# Fitting a nanobody to a LytTR family regulator

A binder at this site has to cover greasy side chains while also accommodating positive charges and exposed backbone. The target is a LytTR family transcriptional regulator from Spirosoma profusum. The surface in question sets leucine, isoleucine and phenylalanine alongside an arginine and a lysine, and the binder is a 120-residue nanobody.

Target sequence: METIELRGTKSRRRVEIRFIEYCVSDGNYTYVYLKGEQPVLMAKTLLRFAEQLPNFIRIHKGTLVNPAHIIGHRSQKGNVLVCLSGDRALLVSRRRATGFRQQLFGQTN

Starting nanobody: QVQLVESGGGLVQPGGSLRLSCAASGFNFRFFAMSWVRQAPGEGFEWVSSIYSDGGTEDGDSAKGRFTTSRDDAKNTLYLQMSNLQPEDTGVYYCATGHIPNGKTDAASWGQGTQVTVSS

Every structure and outcome here is computed, and none comes from a measurement. Residues are numbered sequentially along each chain, without an antibody numbering scheme.

In the starting model, the nanobody's first binding loop, CDR1, lies against target Pro67, Ile70, Leu104 and Phe105. CDR2 faces target Arg18, Phe19 and Lys35, while CDR3 reaches that same lysine and target strand residues Ile71 and Cys83. Each mutant is made from the running best, which at first is the starting nanobody.

## 1. F31M

Binder Phe31, in CDR1, rests against target Pro67 and Leu104 and shares a backbone hydrogen bond with target Ala68. The swap replaces its ring with flexible methionine. Versus the running best, F31M is predicted to be about an equally good binder.

Met31 still touches Pro67 and Leu104, although the hydrogen bond drops out. This suggests that a nonpolar side chain can serve here without being aromatic. The running best keeps Phe31.

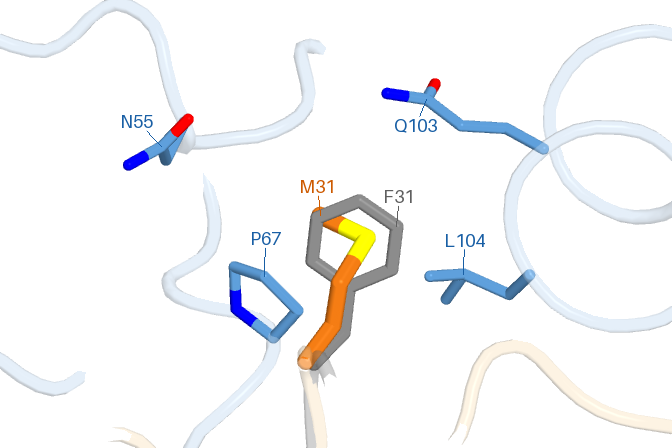
F31M is shown with target Pro67, Gln103 and Leu104, with the old side chain gray, the new one orange and target residues blue. These views use one predicted model apiece and draw its polar contacts as dashes; a bond that most other predictions lack is treated as absent in the text.

## 2. G56D

Binder Gly56, in CDR2, only grazes target Arg18. If G56D is introduced, adding a short acidic side chain, binding is expected to weaken sharply.

The mutant has no reliable placement on the target, so contacts cannot explain the loss. An acid near arginine sounds attractive, but it might repel binder Asp54 and Glu58 or be costly to strip of water. Gly56 stays.

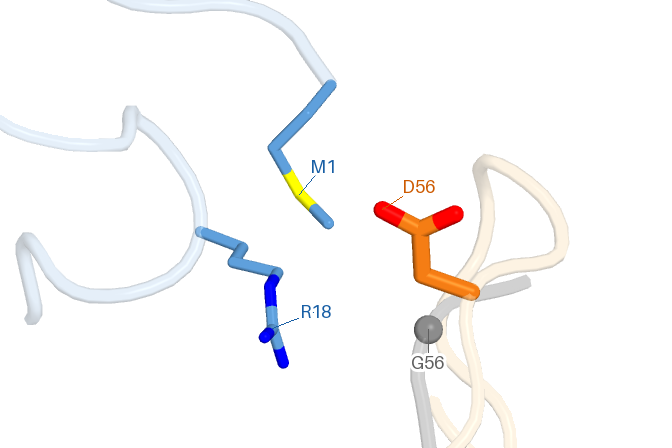
G56D is shown beside target Met1 and Arg18.

## 3. F32Y

Binder Phe32, in CDR1, nestles among target Ile70, Leu104 and Phe105. Tyrosine adds just a hydroxyl to its ring. The computed binding call for F32Y is a large loss.

No trustworthy complex emerges. A plausible reading is that this greasy cluster offers the hydroxyl neither room nor a hydrogen-bonding partner. The swap is dropped.

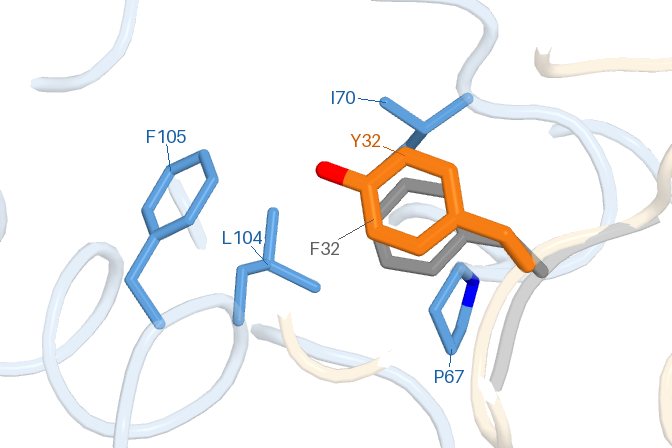
F32Y is shown among target Pro67, Ile70, Leu104 and Phe105.

## 4. E58W

Binder Glu58, in CDR2, forms a salt bridge with target Lys35, and the swap puts a large, neutral tryptophan in its place. Honestly, the E58W mutant looks like a big step backward in the prediction.

Its position on the target is uncertain. Losing the charge pair is a likely cause, though this swap alone cannot separate that from the added bulk. Glu58 is retained.

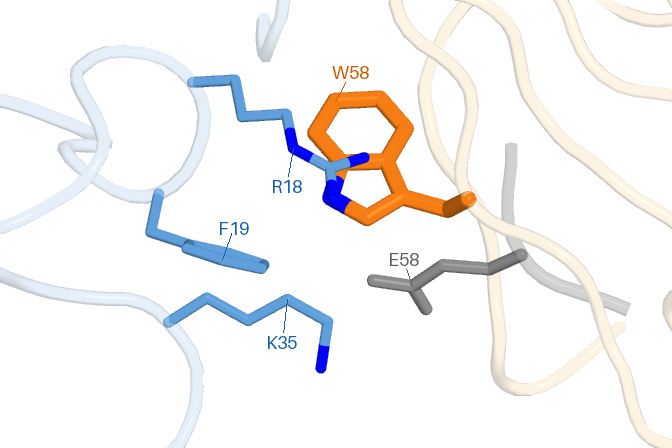
E58W is shown with target Arg18, Phe19 and Lys35.

## 5. D54N

Binder Asp54, in CDR2, lies against target Arg18 and makes a salt bridge with it. Asparagine has nearly the same shape but no charge. D54N appears strongly detrimental to predicted binding.

The model finds no convincing way to seat this mutant. Because size hardly changes, the result points to the negative charge as the feature that matters. Asp54 remains.

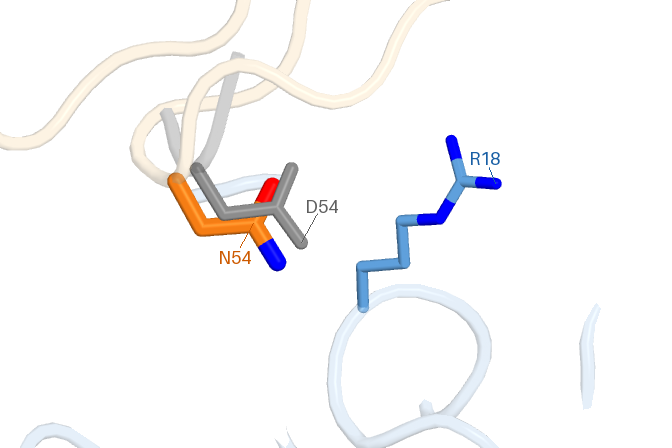
D54N is shown next to target Arg18.

## 6. H99Y

Binder His99, in CDR3, leans on target Lys35, a loop residue. The swap exchanges its small ring for tyrosine's larger one. Versus the running best, the H99Y variant is predicted to be the stronger binder.

Tyr99 touches the same lysine, so no new partner explains the gain. Its broader, electron-rich ring may better suit lysine's hydrocarbon stem and positive tip. H99Y is carried forward.

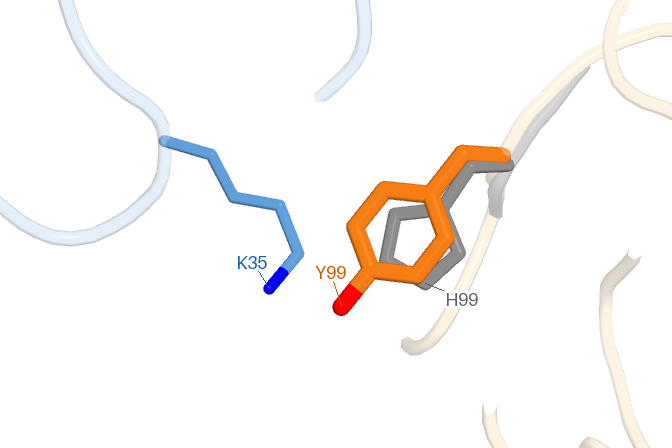
H99Y is shown next to target Lys35.

## 7. G56Y

Binder Gly56, with no side chain and only a glancing contact with target Arg18, now becomes tyrosine. If G56Y is introduced, binding to the target is expected to improve.

Tyr56 lies against both Arg18 and Phe19 of the target, and binder Tyr52 gains a contact with target His69. The ring probably covers surface that glycine leaves open, since an aromatic face suits both arginine and phenylalanine. The running best becomes H99Y+G56Y.

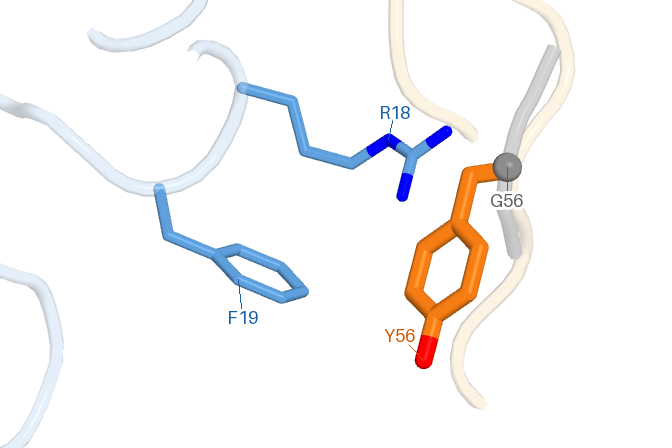
G56Y is shown with target Arg18 and Phe19.

## 8. Y56D

This swap trades binder Tyr56, which covers target Arg18 and Phe19, for aspartate. The predicted binding call for Y56D is a heavy loss.

As in the earlier Asp56 mutant, no dependable bound arrangement appears. Aspartate fares badly against both glycine and tyrosine, which suggests that the acid carries its own penalty beyond the missing ring. Tyr56 stays.

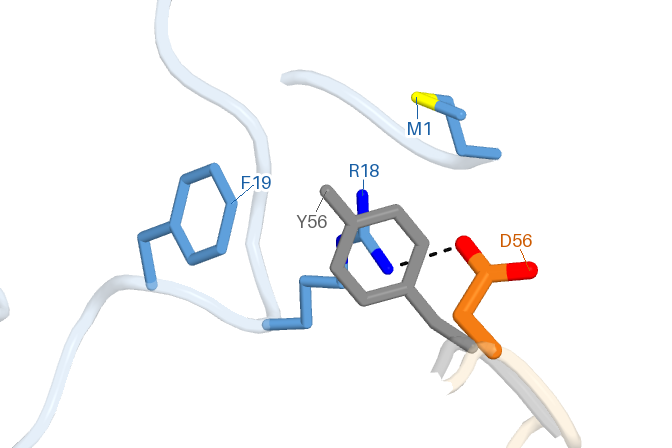
Y56D is shown with target Met1, Arg18 and Phe19.

## 9. F32K

Binder Phe32 exchanges its ring, set among target Ile70, Leu104 and Phe105, for a flexible, positively charged lysine. In the model, the F32K mutant looks like a major step backward.

It cannot be placed with confidence. Burying a charge among nonpolar groups is generally expensive, and together with F32Y this suggests that the cluster has little tolerance for a polar tip. Phe32 is kept.

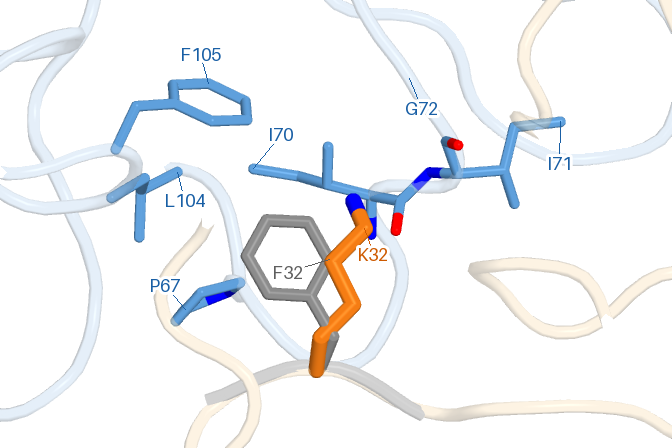
F32K, laid onto the earlier design's pose, is shown with target Ile70, Leu104 and Phe105.

## 10. A107P

Binder Ala107, in CDR3, touches target Ile71 and Cys83. Proline ties the side chain back onto the backbone, restricting its shape. A107P appears detrimental to modelled binding.

Pro107 makes no consistent contact with the target, and binder Thr97 loses its hydrogen bond to the backbone of target Ile71. Binder Phe31 and Ala33 pick up contacts with target Asn55 and Ala68, respectively, but these apparently do not compensate. Proline probably reshapes CDR3 where it meets the strand, and the running best keeps Ala107.

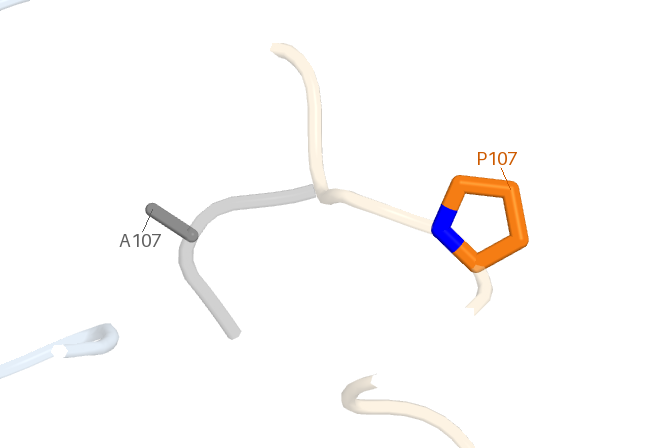
A107P is shown with the old binder laid onto the new pose and no target residue near enough to draw.

## 11. Y52N

In the running best, binder Tyr52 of CDR2 reaches target Arg18, Phe19, Lys35 and His69. The swap substitutes a small, polar asparagine. Versus the running best, Y52N is predicted to be by far the weaker binder.

The model leaves its placement unresolved. Asparagine is presumably too short to span the aromatic and charged residues that tyrosine bridges. Tyr52 remains.

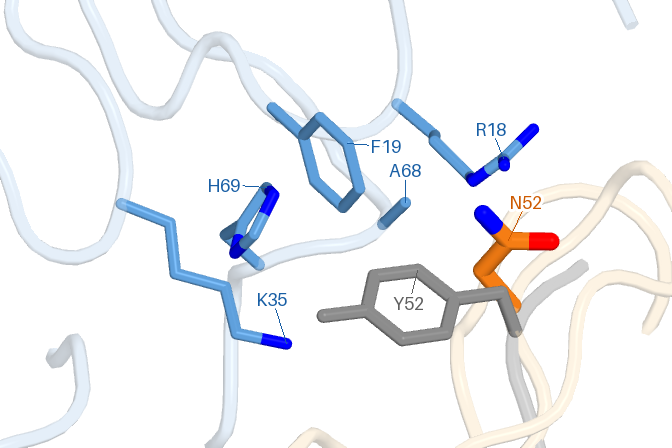
Y52N is shown among target Arg18, Phe19, Lys35 and His69.

## 12. G98T

Binder Gly98, in CDR3, just brushes target Ile70 and Ile71. If G98T is introduced, adding a branched side chain, binding is expected to weaken greatly.

There is no credible complex to inspect. Threonine may crowd the target backbone, or the loop may need a conformation that glycine adopts more easily. A light contact need not mean spare room, and Gly98 stays.

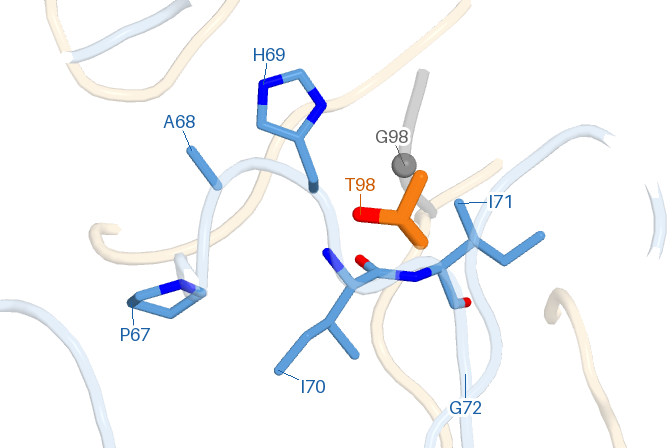
G98T, laid onto the earlier design's pose, is shown with target His69, Ile70 and Ile71.

## 13. N28V

Binder Asn28, in CDR1, hydrogen-bonds to the backbone of target Gln103. It also rests on target Leu104, with which it shares a backbone-to-backbone hydrogen bond. The computed binding call for N28V is a gain.

Val28 keeps both kinds of contact with Leu104 but gives up the bond to Gln103, and binder Tyr52 no longer touches target Lys35. These changes do not explain an improvement. Possibly valine suits the greasy leucine better, while the lost bond is worth little more than a bond to water. The running best becomes H99Y+G56Y+N28V.

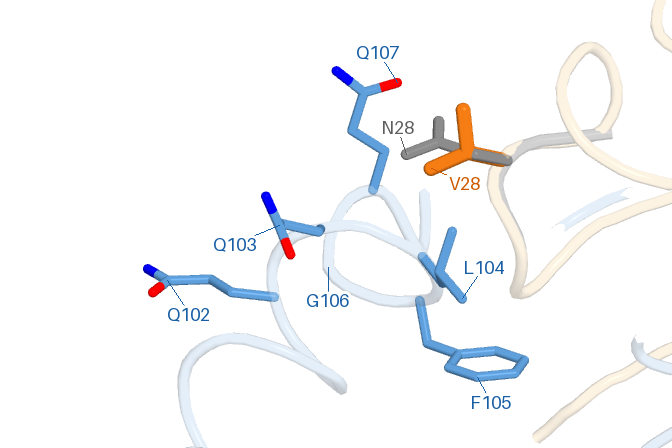
N28V is shown with target Gln103, Leu104 and Phe105.

## 14. D54Y

Binder Asp54, the salt-bridge partner of target Arg18, is swapped for tyrosine. Honestly, the D54Y mutant looks like a long step backward in predicted binding.

Tyr54 touches Arg18 and hydrogen-bonds to its backbone, but the salt bridge is gone. Binder Tyr52 also loses contact with target Arg18 and Phe19, and binder Tyr56 with Phe19. The missing charge is the likely cause shared with D54N, and here bulk may displace neighboring rings as well. Asp54 is retained.

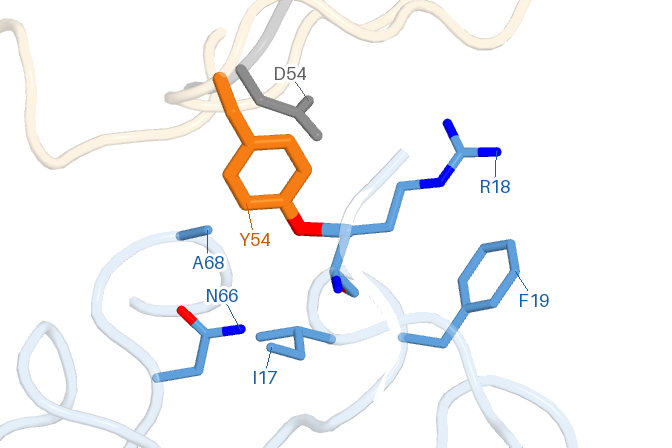
D54Y is shown with target Ile17, Arg18 and Phe19.

## 15. Y56K

Binder Tyr56, lying across target Arg18 and Phe19, becomes lysine. Y56K appears detrimental to computed binding.

Lys56 still reaches Arg18 but not Phe19, and binder Tyr52 loses touch with target Phe19 and His69. Lysine's long stem may replace some of the ring's packing, which short aspartate could not readily do, but it also brings a positive charge near arginine. The running best keeps Tyr56.

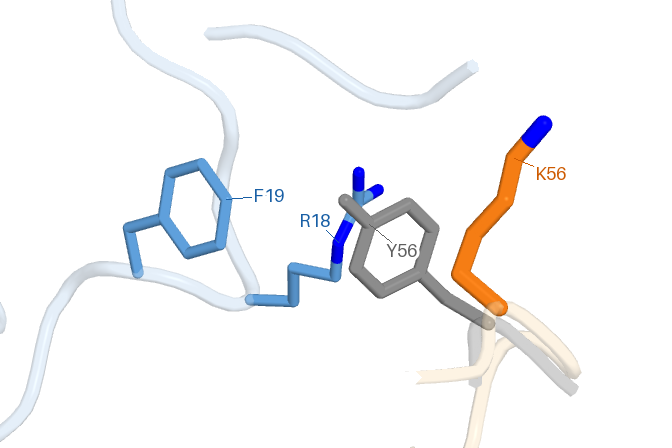
Y56K is shown beside target Arg18 and Phe19.

## 16. I100W

Binder Ile100, in CDR3, sits against target Ile71. Tryptophan is also hydrophobic, but flat and much larger. Versus the running best, the I100W variant is predicted to be a much weaker binder.

Trp100 still touches Ile71, while binder Thr105 gains contact with that residue and binder Ala107 loses it. The large ring seems to rearrange CDR3, although this modest exchange hardly accounts for so large a loss. Ile100 stays.

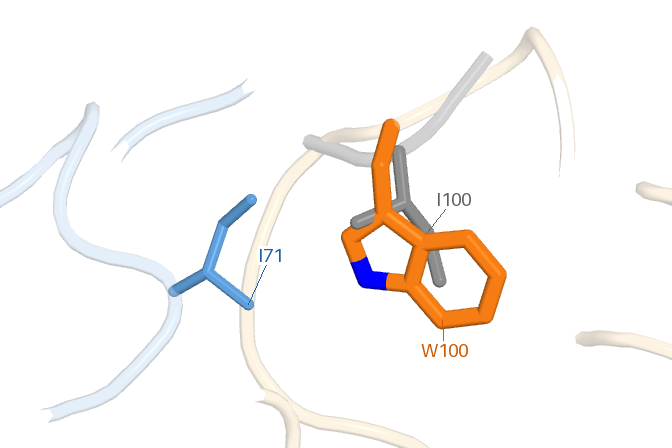
I100W is shown next to target Ile71.

## The resulting design

The overall best is N28V+G56Y+H99Y, with one swap in each binding loop. It is predicted to bind far better than the starting nanobody, and its interface is modelled with confidence.

Final nanobody: QVQLVESGGGLVQPGGSLRLSCAASGFVFRFFAMSWVRQAPGEGFEWVSSIYSDGYTEDGDSAKGRFTTSRDDAKNTLYLQMSNLQPEDTGVYYCATGYIPNGKTDAASWGQGTQVTVSS

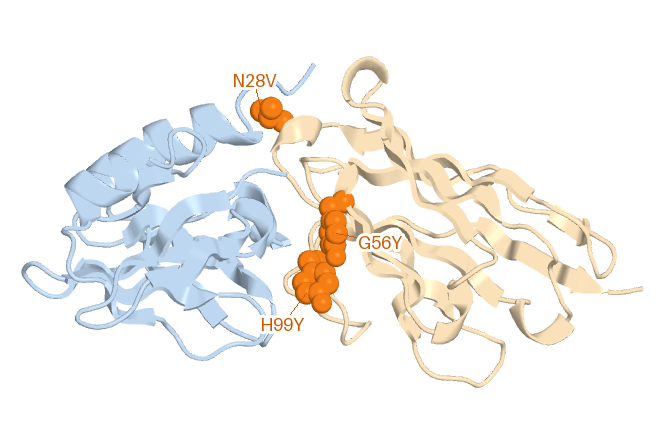
The whole final complex is shown with the target pale blue, the binder pale orange and the N28V, G56Y and H99Y side chains as orange spheres.

## What this target wants from a binder

At the greasy patch around target Leu104 and Phe105, the predictions favor nonpolar binder side chains: phenylalanine at 32, valine at 28, and either phenylalanine or methionine at 31. Binder Val2 and Phe27 also touch this patch, but their importance is untested.

Around target Arg18, Phe19 and Lys35, they favor well-placed acids with aromatic neighbors. Binder Asp54 and Glu58 supply the salt bridges, while Tyr52, Tyr56 and Tyr99 cover the target's side chains. Along the strand at target Ile71, they favor keeping binder Gly98, Ile100 and Ala107, in a loop shape that lets Thr97 hydrogen-bond to the target backbone.

The predictions argue against a hydroxyl or positive charge at binder position 32, neutral replacements at 54 or 58, a small polar residue at 52, and aspartate or lysine in place of Tyr56. In CDR3, they disfavor added bulk at 98 or 100 and proline at 107.